# Nanobody substitutions against a jacalin-type lectin domain

The target is a jacalin-type lectin domain-containing protein from Flavobacteriales.

Target sequence: MNHYIIKSIGGGGGSLFDMSTVQSVGIHAGKYVDQIIINGVTHGGGGGDNDGTLILEDDEFVERIDYRAGKYIDYIKFTTNKNRSIAGGGRGGSENTIDGKLIAISGQSGEYVDSLNFLLETN

Starting nanobody, numbered sequentially along the chain: QWQLVESGGGLVQAGGSLRLSCTASGFISGTLLIGWYRQTAGNEREWVAFIFSGGATLYADSVKGRFTISRDNAKNTVYLQMNSLKPEDTAVYYCAALGRGSTTSSWGQGTPVTVSS

This is the structural model for those sequences.
């Protein structure tokens, strides 16, 4: 019954980083998302303000992603099944929402986060 | 364009083992994971296991502890080692690659597995 999909957002620039399951996520951002930090591993450049780190609790998972994207990820917000969230970025691009249980993240990055790929479990 | 070719299926007694192979015939840029799925008389393909490009793995609850997914990058091949097989594991097994920007998986032809009681 469980279905898995990859949803991809953002542009084609930057260099690939490998897909990892998610135990924590951090964001540094300004006009764009400068860094995404997955399980303590940083992807992206050195700019942006520290928007914090969300460490998932037992039985906690991200179930909704709100984003704005174009050539880069302009804005991202992760919201969990326990109504905790982390967000960062600017107002560029068009607003969109992804629903599903987030299993893993990969992407492409350089001076910013260029793109993200989400492995999602949907029902 | 690359293709995935499944092999290793067959007829086996309950409690037995099989190893399935999934070999890419070419290179596909942007593959993020390779997965095994199976399809029974119910007509829905059911997820079995994933192996990520970085080496991490995930399994469906119904196969945890019995099946192992692994990869040999030199041979461009992903394996599914299936141990302690049950009649309920009877299905056509498919491998698929999931990549960036894809809304559909790239499917192989399938390899039938029959587990007799």
């Amino acid at each position: 019954m469980n279905h898995y999909i990859i949803k991809s957002i953002g542009g084609g620039g930057g260099s690939l980083f490998d897909m990892s399951t998610v135990q924590s996520v951090g964001i540094h951002a300004g006009k764009y998302v400068d860094q995404i930090i997955i399980n303590g591993v940083t992807h992206g450049g050195g700019g942006g303000d520290n928007d914090g780190t969300l460490i998932l609790e037992d039985d906690e998972f991200v179930e909704r992603i709100d984003y704005r994207a174009g050539k880069y990820i302009d804005y991202i917000k992760f919201t969990t099944n326990k109504n905790r969230s982390i967000a960062g970025g600017g107002r560029g691009g068009s607003e969109n929402t992804i629903d599903g249980k987030l299993i893993a993240i990969s992407g492409q990055s350089g001076e910013y986060v260029d793109s993200l790929n989400f492995l999602l479990e949907t029902n | 364009q690359w293709q995935l070719v499944e092999s290793g299926g067959g007829l086996v007694q309950a409690g037995g083992s099989l190893r399935l192979s999934c070999t890419a015939s070419g290179f596909i840029s942007g593959t993020l994971l390779i997965g095994w799925y199976r399809q029974t008389a119910g007509n829905e393909r059911e997820w079995v296991a994933f192996i990520f490009s970085g080496g991490a793995t995930l399994y469906a609850d119904s196969v945890k502890g019995r099946f192992t997914i692994s990869r040999d990058n030199a041979k461009n091949t992903v394996y599914l080692q299936m141990n302690s097989l049950k009649p309920e594991d009877t299905a056509v097994y498919y491998c698929a690659a999931l990549g960036r920007g894809s809304t559909t998986s790239s499917w192989g032809q399938g390899t039938p597995v029959t587990v007799s009681s």

Every structure and outcome here is a computed prediction, and nothing has been measured in a lab.

## 1. Leu33Val

Leu33, in the binder's CDR1, rests against target Leu119. With valine there, the nanobody is predicted to bind more tightly, and it becomes the parent, the best design so far and the basis for further substitutions.

Val33 still reaches target Leu119, while binder Leu98 gains contact with target Tyr4. The shorter side chain may let neighbouring hydrophobic groups settle closer.

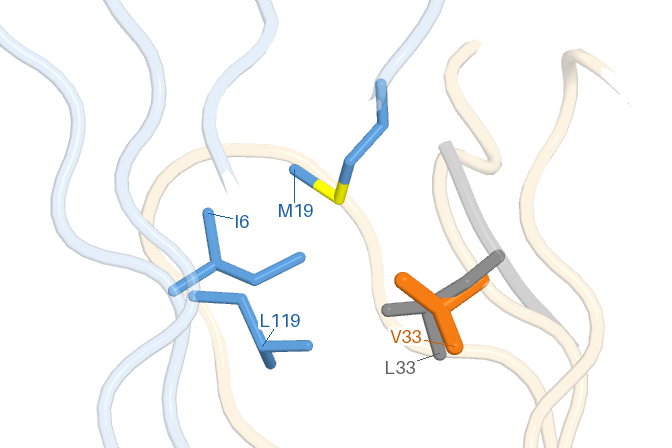
Leu33Val, with the old side chain in gray, the new one in orange, and target Ile6, Met19 and Leu119 in blue. Only one of the repeated predictions is pictured each time, with dashes for its possible hydrogen bonds; the discussion ignores those that don't recur across predictions.

## 2. Arg100Pro

In the parent, Arg100 of CDR3 only grazes target Ile6, Ser8, Gln108 and Asn117. The modelled interface deteriorates with proline, so arginine stays.

Pro100 is similarly peripheral. CDR2 gains contacts with target Asp18 and Met19, but binder Leu32 loses its hold on target Ile6, Met19 and Asn117. Proline's constrained backbone may shift how the loops sit.

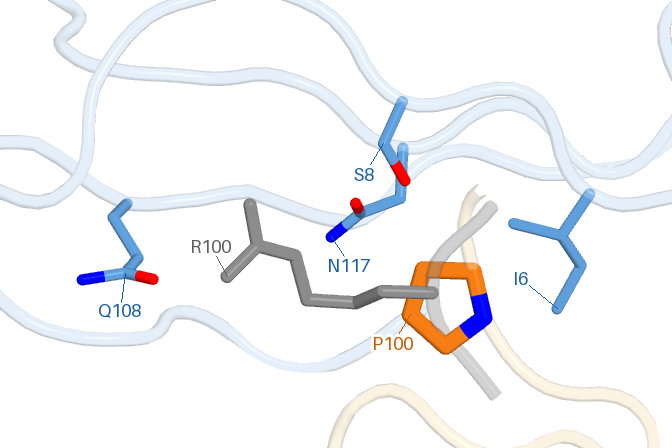
Arg100Pro beside target Ile6, Ser8, Gln108 and Asn117.

## 3. Leu32Trp

Leu32 of CDR1 nestles among target Ile6, Met19 and Asn117. Tryptophan brings a large predicted loss and is dropped.

Trp32 finds no stable contact, and binder Phe50 parts from target Leu119, although binder Glu44 gains a hydrogen bond to the backbone of target Met1. The indole is probably too bulky for the space leucine fills.

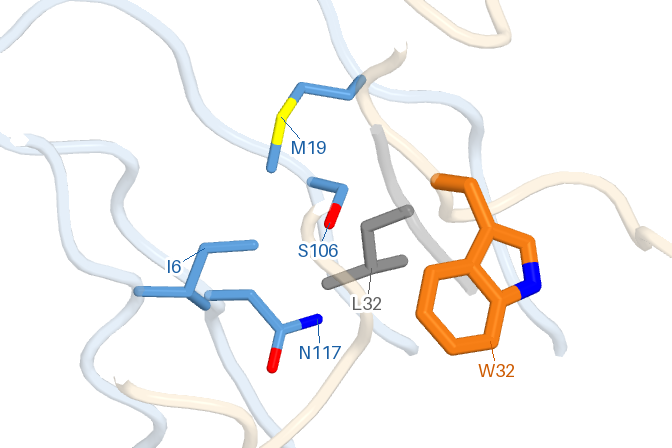
Leu32Trp with target Ile6, Met19, Ser106 and Asn117.

## 4. Leu32Gly/Gly54Phe/Leu98Phe

Binder Leu32 touches target Ile6, Met19 and Asn117, Gly54 of CDR2 skims target Asp18 and Met19, and Leu98 of CDR3 lies against target Tyr4 and Ile6. The variant is predicted to bind far more weakly, and the parent stands.

The nanobody cannot be placed reliably, so its new contacts are unknown. Removing the side chain at 32 is a plausible cause, but either phenylalanine could contribute.

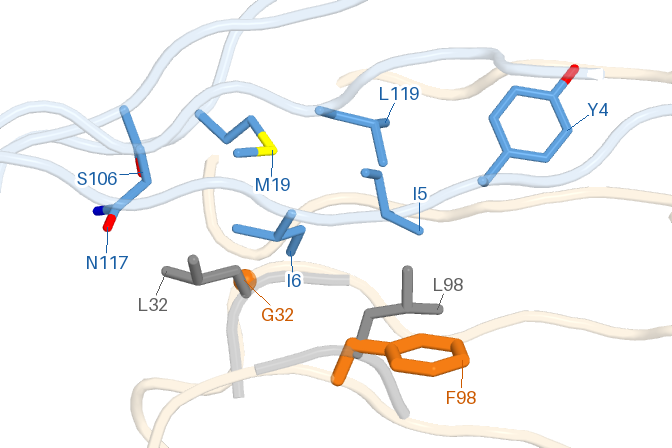
Leu98Phe and Leu32Gly laid onto the parent's pose, with target residues including Tyr4, Ile6, Met19 and Asn117.

## 5. Leu32Phe

Phenylalanine replaces the CDR1 leucine that meets target Ile6, Met19 and Asn117. This is predicted to destabilize the complex, and Leu32 is retained.

Phe32 keeps those partners and adds target Ser106, so the contacts alone do not explain the result. A flat ring may fit this parent less comfortably than a branched chain.

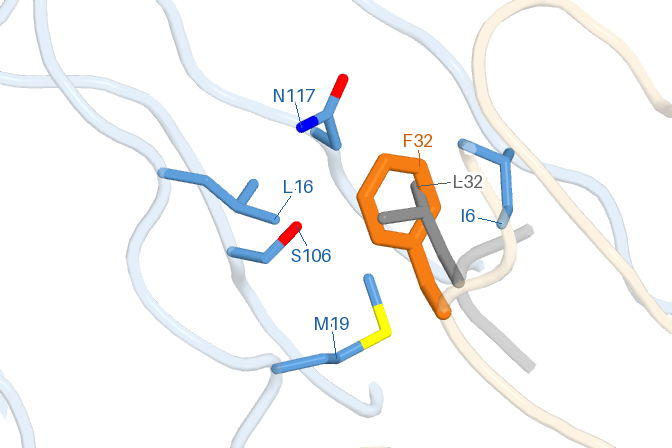
Leu32Phe among target Ile6, Leu16, Met19, Ser106 and Asn117.

## 6. Leu32Ser/Gly54Arg/Leu98Asp

Binder Leu32 and Leu98 together cover target Tyr4, Ile6, Met19 and Asn117, while binder Gly54 sits at the edge of target Asp18 and Met19. The modelled interface deteriorates sharply, and none of the substitutions is kept.

No trustworthy arrangement of the complex emerges. Polar and charged groups are probably poor replacements for leucines on a hydrophobic surface, though the effect of Arg54 cannot be separated out.

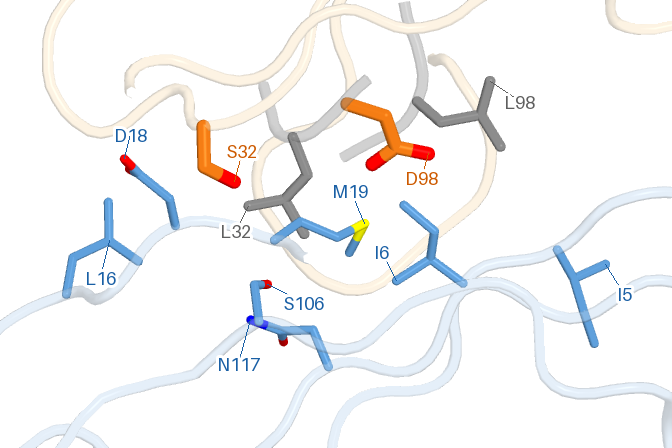
Leu98Asp and Leu32Ser, with target residues including Ile6, Met19 and Asn117.

## 7. Phe50Trp/Gly54Val

In CDR2, Phe50 leans on target Tyr4 and Leu119, and Gly54 brushes target Asp18 and Met19. The pair gives a large predicted loss and is discarded.

Trp50 keeps both partners and adds target Ile103, and Val54 meets target Asp18, but the nanobody shifts on the target. Extra bulk at either position may push it out of a better fit.

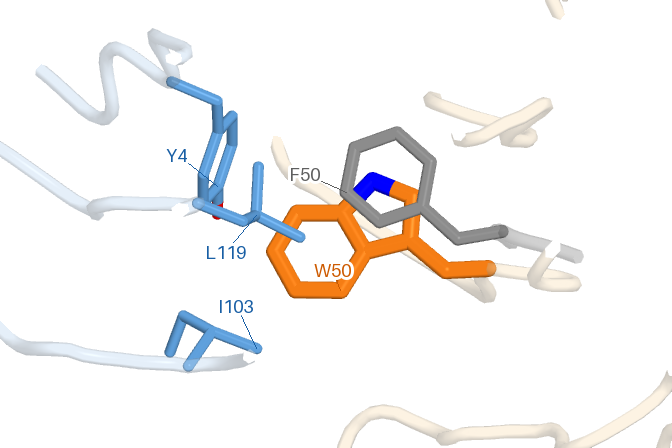
Phe50Trp with target Tyr4, Ile103 and Leu119.

## 8. Leu98Tyr/Gly101Asn

In CDR3, Leu98 contacts target Tyr4 and Ile6, and the backbone of Gly101 hydrogen-bonds to target Ser8. The modelled interface improves, making this variant the parent.

Tyr98 keeps leucine's partners. Asn101 retains the bond to target Ser8, rests against that residue, and adds hydrogen bonds to the target backbone at Ile6 and Ser8. Binder Arg100 bonds to target Asn117, while binder Leu32 loses target Met19. The richer hydrogen bonding is a likely reason, although neither substitution is tested alone.

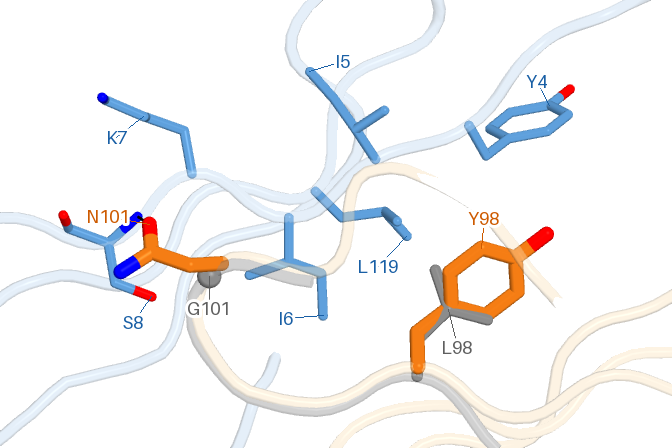
Leu98Tyr/Gly101Asn along target Tyr4 to Ser8, with target Leu119.

## 9. Gly30Ser/Thr31Ile/Phe52Leu

Gly30 and Thr31 of CDR1 have no lasting target contact, whereas Phe52 of CDR2 touches target Met19, Thr21, Ala104 and Leu119. Together the substitutions are predicted to stabilize the complex, and all three carry forward.

Ser30 and Ile31 stay off the target, and Leu52 lies against target Met19 and Ser20. Binder Ser53 now meets target Asp18 and bonds to the backbone of target Met19. That methionine trades binder Val33 for Leu32, and binder Phe50 leaves target Leu119. A smaller residue at 52 may let CDR2 approach the target backbone, but the CDR1 changes could also act indirectly.

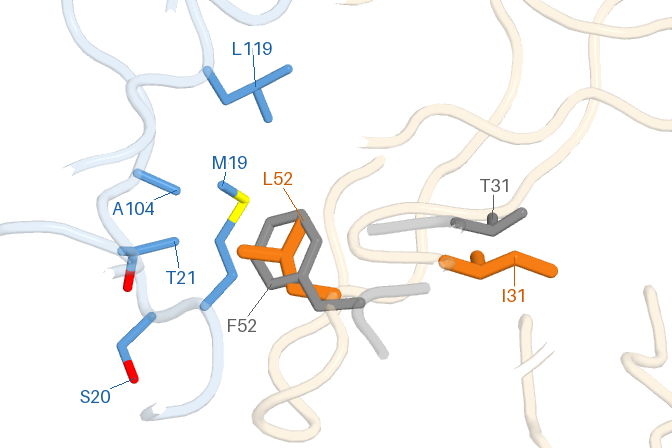
Phe52Leu and Thr31Ile with target Met19, Ser20, Thr21, Ala104 and Leu119.

## 10. Ser53Ala/Gly54Asp

Both CDR2 residues hydrogen-bond to the backbone of target Met19, and Ser53 also touches target Asp18. The variant is predicted to bind more weakly and is set aside.

Ala53 keeps the contact but loses the bond. Asp54 retains its backbone bond and adds a hydrogen bond to target Ser20, while target Met19 swaps binder Leu32 for Val33. The missing hydroxyl, or a negative charge close to target Asp18, may outweigh the addition.

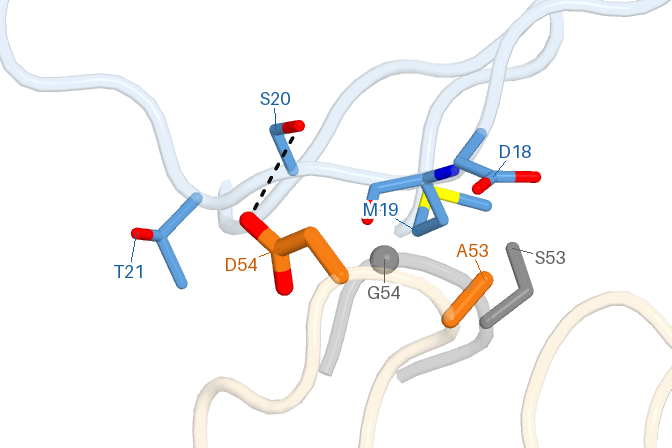
Ser53Ala/Gly54Asp beside target Asp18 to Thr21.

## 11. Gly55Tyr/Tyr98Val/Ser102Asp

Gly55 of CDR2 just reaches target Met19. In CDR3, Tyr98 covers target Tyr4 and Ile6, and Ser102 pairs backbone to backbone with that isoleucine. The result is a predicted loss, leaving the parent in place.

Tyr55 has no settled partner, Val98 misses target Tyr4, and Asp102 loses the backbone bond. Binder Arg100 also slips off target Ser8. A looser hold by CDR3 on the target strand is the likely cause.

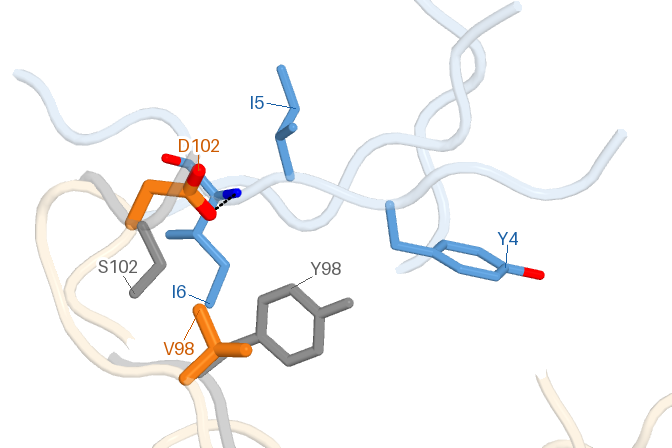
Tyr98Val and Ser102Asp with target Tyr4, Ile5 and Ile6.

## 12. Tyr98Leu/Ser102Met

This trial changes the same CDR3 pair, with Tyr98 against target Tyr4 and Ile6 and Ser102 bonded to the latter's backbone. Predicted binding is essentially unchanged, and the parent is kept.

Leu98 reaches both partners, Met102 preserves the backbone bond, and binder Thr103 gains contact with target Ile5. Leucine appears adequate at 98, unless methionine is offsetting a loss.

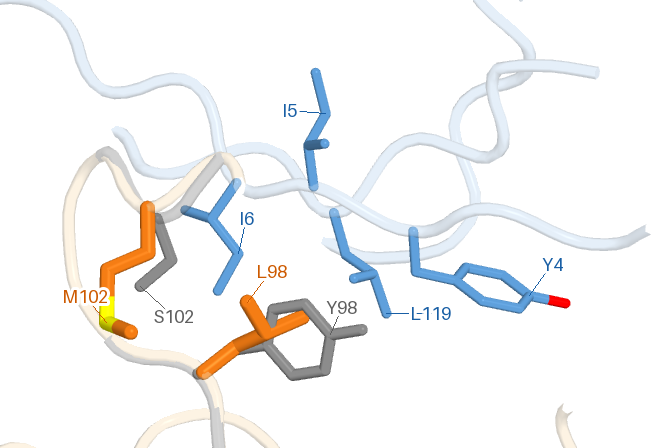
Tyr98Leu/Ser102Met with target Tyr4, Ile5, Ile6 and Leu119.

## 13. Phe50Leu

The ring of Phe50 in CDR2 sits against target Tyr4. Leucine is predicted to destabilize the complex and is not adopted.

Leu50 still touches that tyrosine, but presumably offers it a poorer surface than an aromatic ring does.

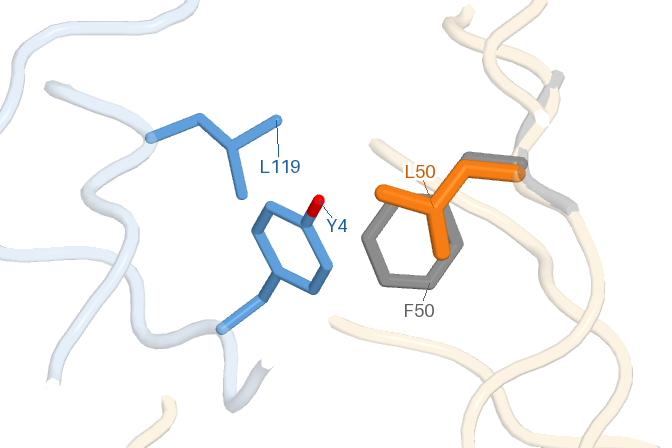
Phe50Leu next to target Tyr4 and Leu119.

## 14. Ser105Pro

Ser105 lies late in CDR3 and makes no consistent contact with the target. Proline yields a predicted gain, and the variant becomes the parent.

Pro105 also stays clear of the target, so contacts offer no explanation. It may stiffen the loop in a shape suited to binding.

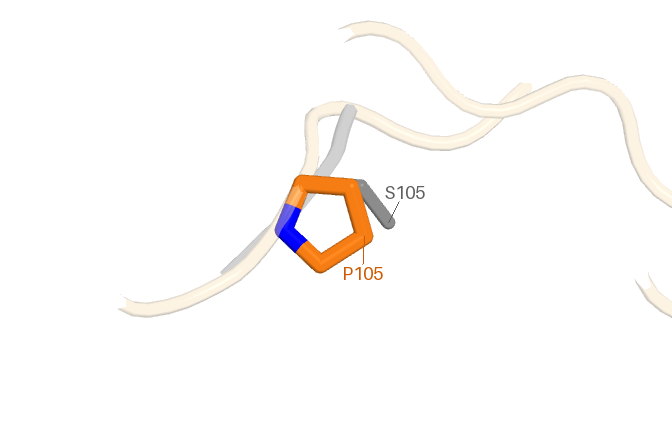
Ser105Pro, with no target residue near enough to be drawn.

## 15. Tyr98Val

In this parent, Tyr98 of CDR3 lies across target Tyr4 and Ile6 and hydrogen-bonds to the former's backbone. With valine the nanobody is predicted to bind more weakly, so tyrosine remains.

Val98 touches only target Ile6, and binder Leu52 loses target Ser20. Valine seems too short to reach target Tyr4, which may also account for part of the loss in trial 11.

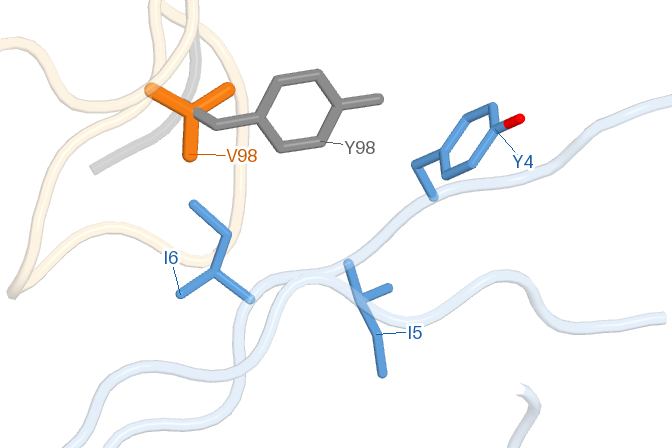
Tyr98Val beside target Tyr4, Ile5 and Ile6.

## 16. Leu32Phe/Arg100Ser

Leu32 of CDR1 contacts target Ile6, Met19 and Asn117, while Arg100 of CDR3 rests on target Ser8 and bonds to the backbone of target Gly10. The modelled interface holds about level, and the parent stays.

Phe32 adds target Leu16 to leucine's partners, and Ser100 makes only glancing contacts. Phenylalanine alone is a predicted loss in trial 5, so its cost apparently depends on its surroundings, whether Ser100 or the substitutions adopted since.

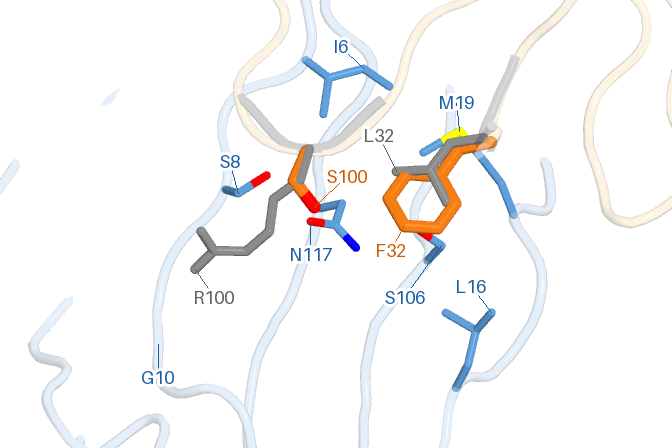
Leu32Phe/Arg100Ser, with target residues including Ile6, Ser8, Gly10, Leu16 and Met19.

## 17. Phe50His/Tyr98His

Phe50 of CDR2 and Tyr98 of CDR3 both touch target Tyr4, and Tyr98 also bonds to its backbone and meets target Ile6. The modelled interface deteriorates, and both histidines are rejected.

The new rings keep the same neighbours, but the hydrogen bond disappears. Smaller and more polar, histidine probably suits this hydrophobic patch less well at one or both positions.

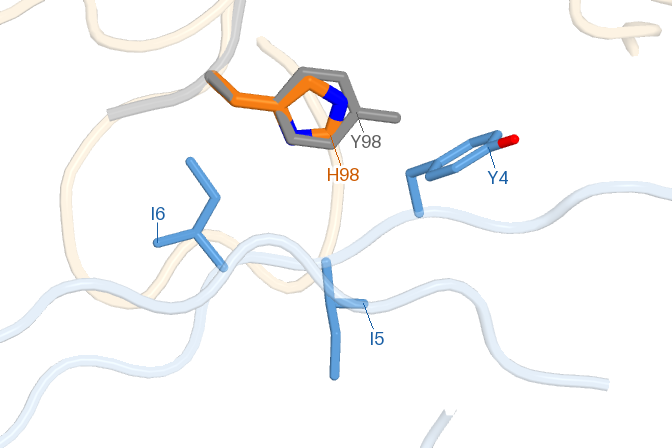
Tyr98His with target Tyr4, Ile5 and Ile6.

## 18. Ser53Tyr/Thr103Tyr

Ser53 of CDR2 touches target Asp18 and bonds to the backbone of target Met19, while Thr103 of CDR3 grazes target Tyr4 and Ile5. There is no clear predicted gain or loss, and the parent is retained.

Tyr53 spreads over target Leu16, Phe17 and Asp18 and bonds backbone to backbone with target Met19. Tyr103 meets target Ile5 and hydrogen-bonds to target Lys7. However, CDR1 contacts rearrange, binder Leu52 leaves target Ser20, and binder Gly54 loses its backbone bond, so the changes may cancel.

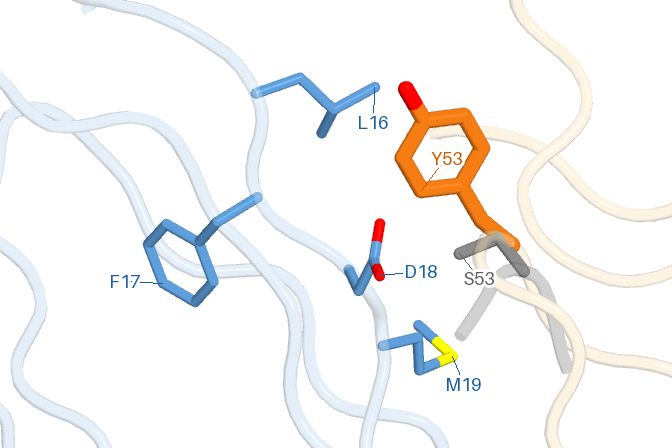
Ser53Tyr beside target Leu16 to Met19.

## The resulting design

The best design is the parent from trial 14, carrying Gly30Ser/Thr31Ile/Leu33Val/Phe52Leu/Leu98Tyr/Gly101Asn/Ser105Pro. It is predicted to bind far more tightly than the starting nanobody, and its interface is modelled with confidence.

Final sequence: QWQLVESGGGLVQAGGSLRLSCTASGFISSILVIGWYRQTAGNEREWVAFILSGGATLYADSVKGRFTISRDNAKNTVYLQMNSLKPEDTAVYYCAAYGRNSTTPSWGQGTPVTVSS

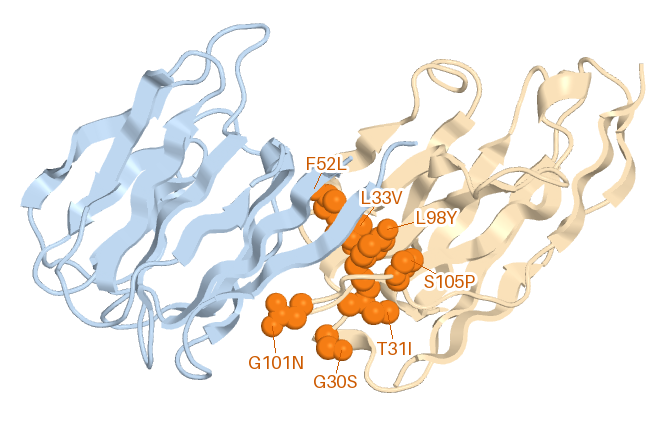
The whole final complex, with the target in pale blue, the binder in pale orange, and side chains that differ from the start as orange spheres.

## What this target wants from a binder

The predictions favor closely fitted hydrophobic cover over target Tyr4, Ile6, Met19 and Leu119. On the binder, that means leucine at 32, a compact valine at 33, and phenylalanine at 50, which shares target Tyr4 with framework Trp47. Position 98 does best with tyrosine or leucine, both long enough to span target Tyr4 and Ile6.

Around this core, the models favor hydrogen bonds to the target backbone. Binder Arg100, Asn101 and Ser102 follow the target from Ile6 to Gly10, although the arginine appears replaceable in one combination. Binder Ser53 and Gly54 hold target Met19, with Leu52 alongside. Away from the contacts, proline is favored at binder position 105.

The predictions argue against tryptophan at 32, leucine at 50, valine at 98 and proline at 100. They also disfavor combinations that strip the hydrophobic side chain from 32, enlarge Gly54, or put histidine at both 50 and 98, though the individual causes are unresolved. Extra contacts from a larger side chain do not in themselves bring a predicted gain.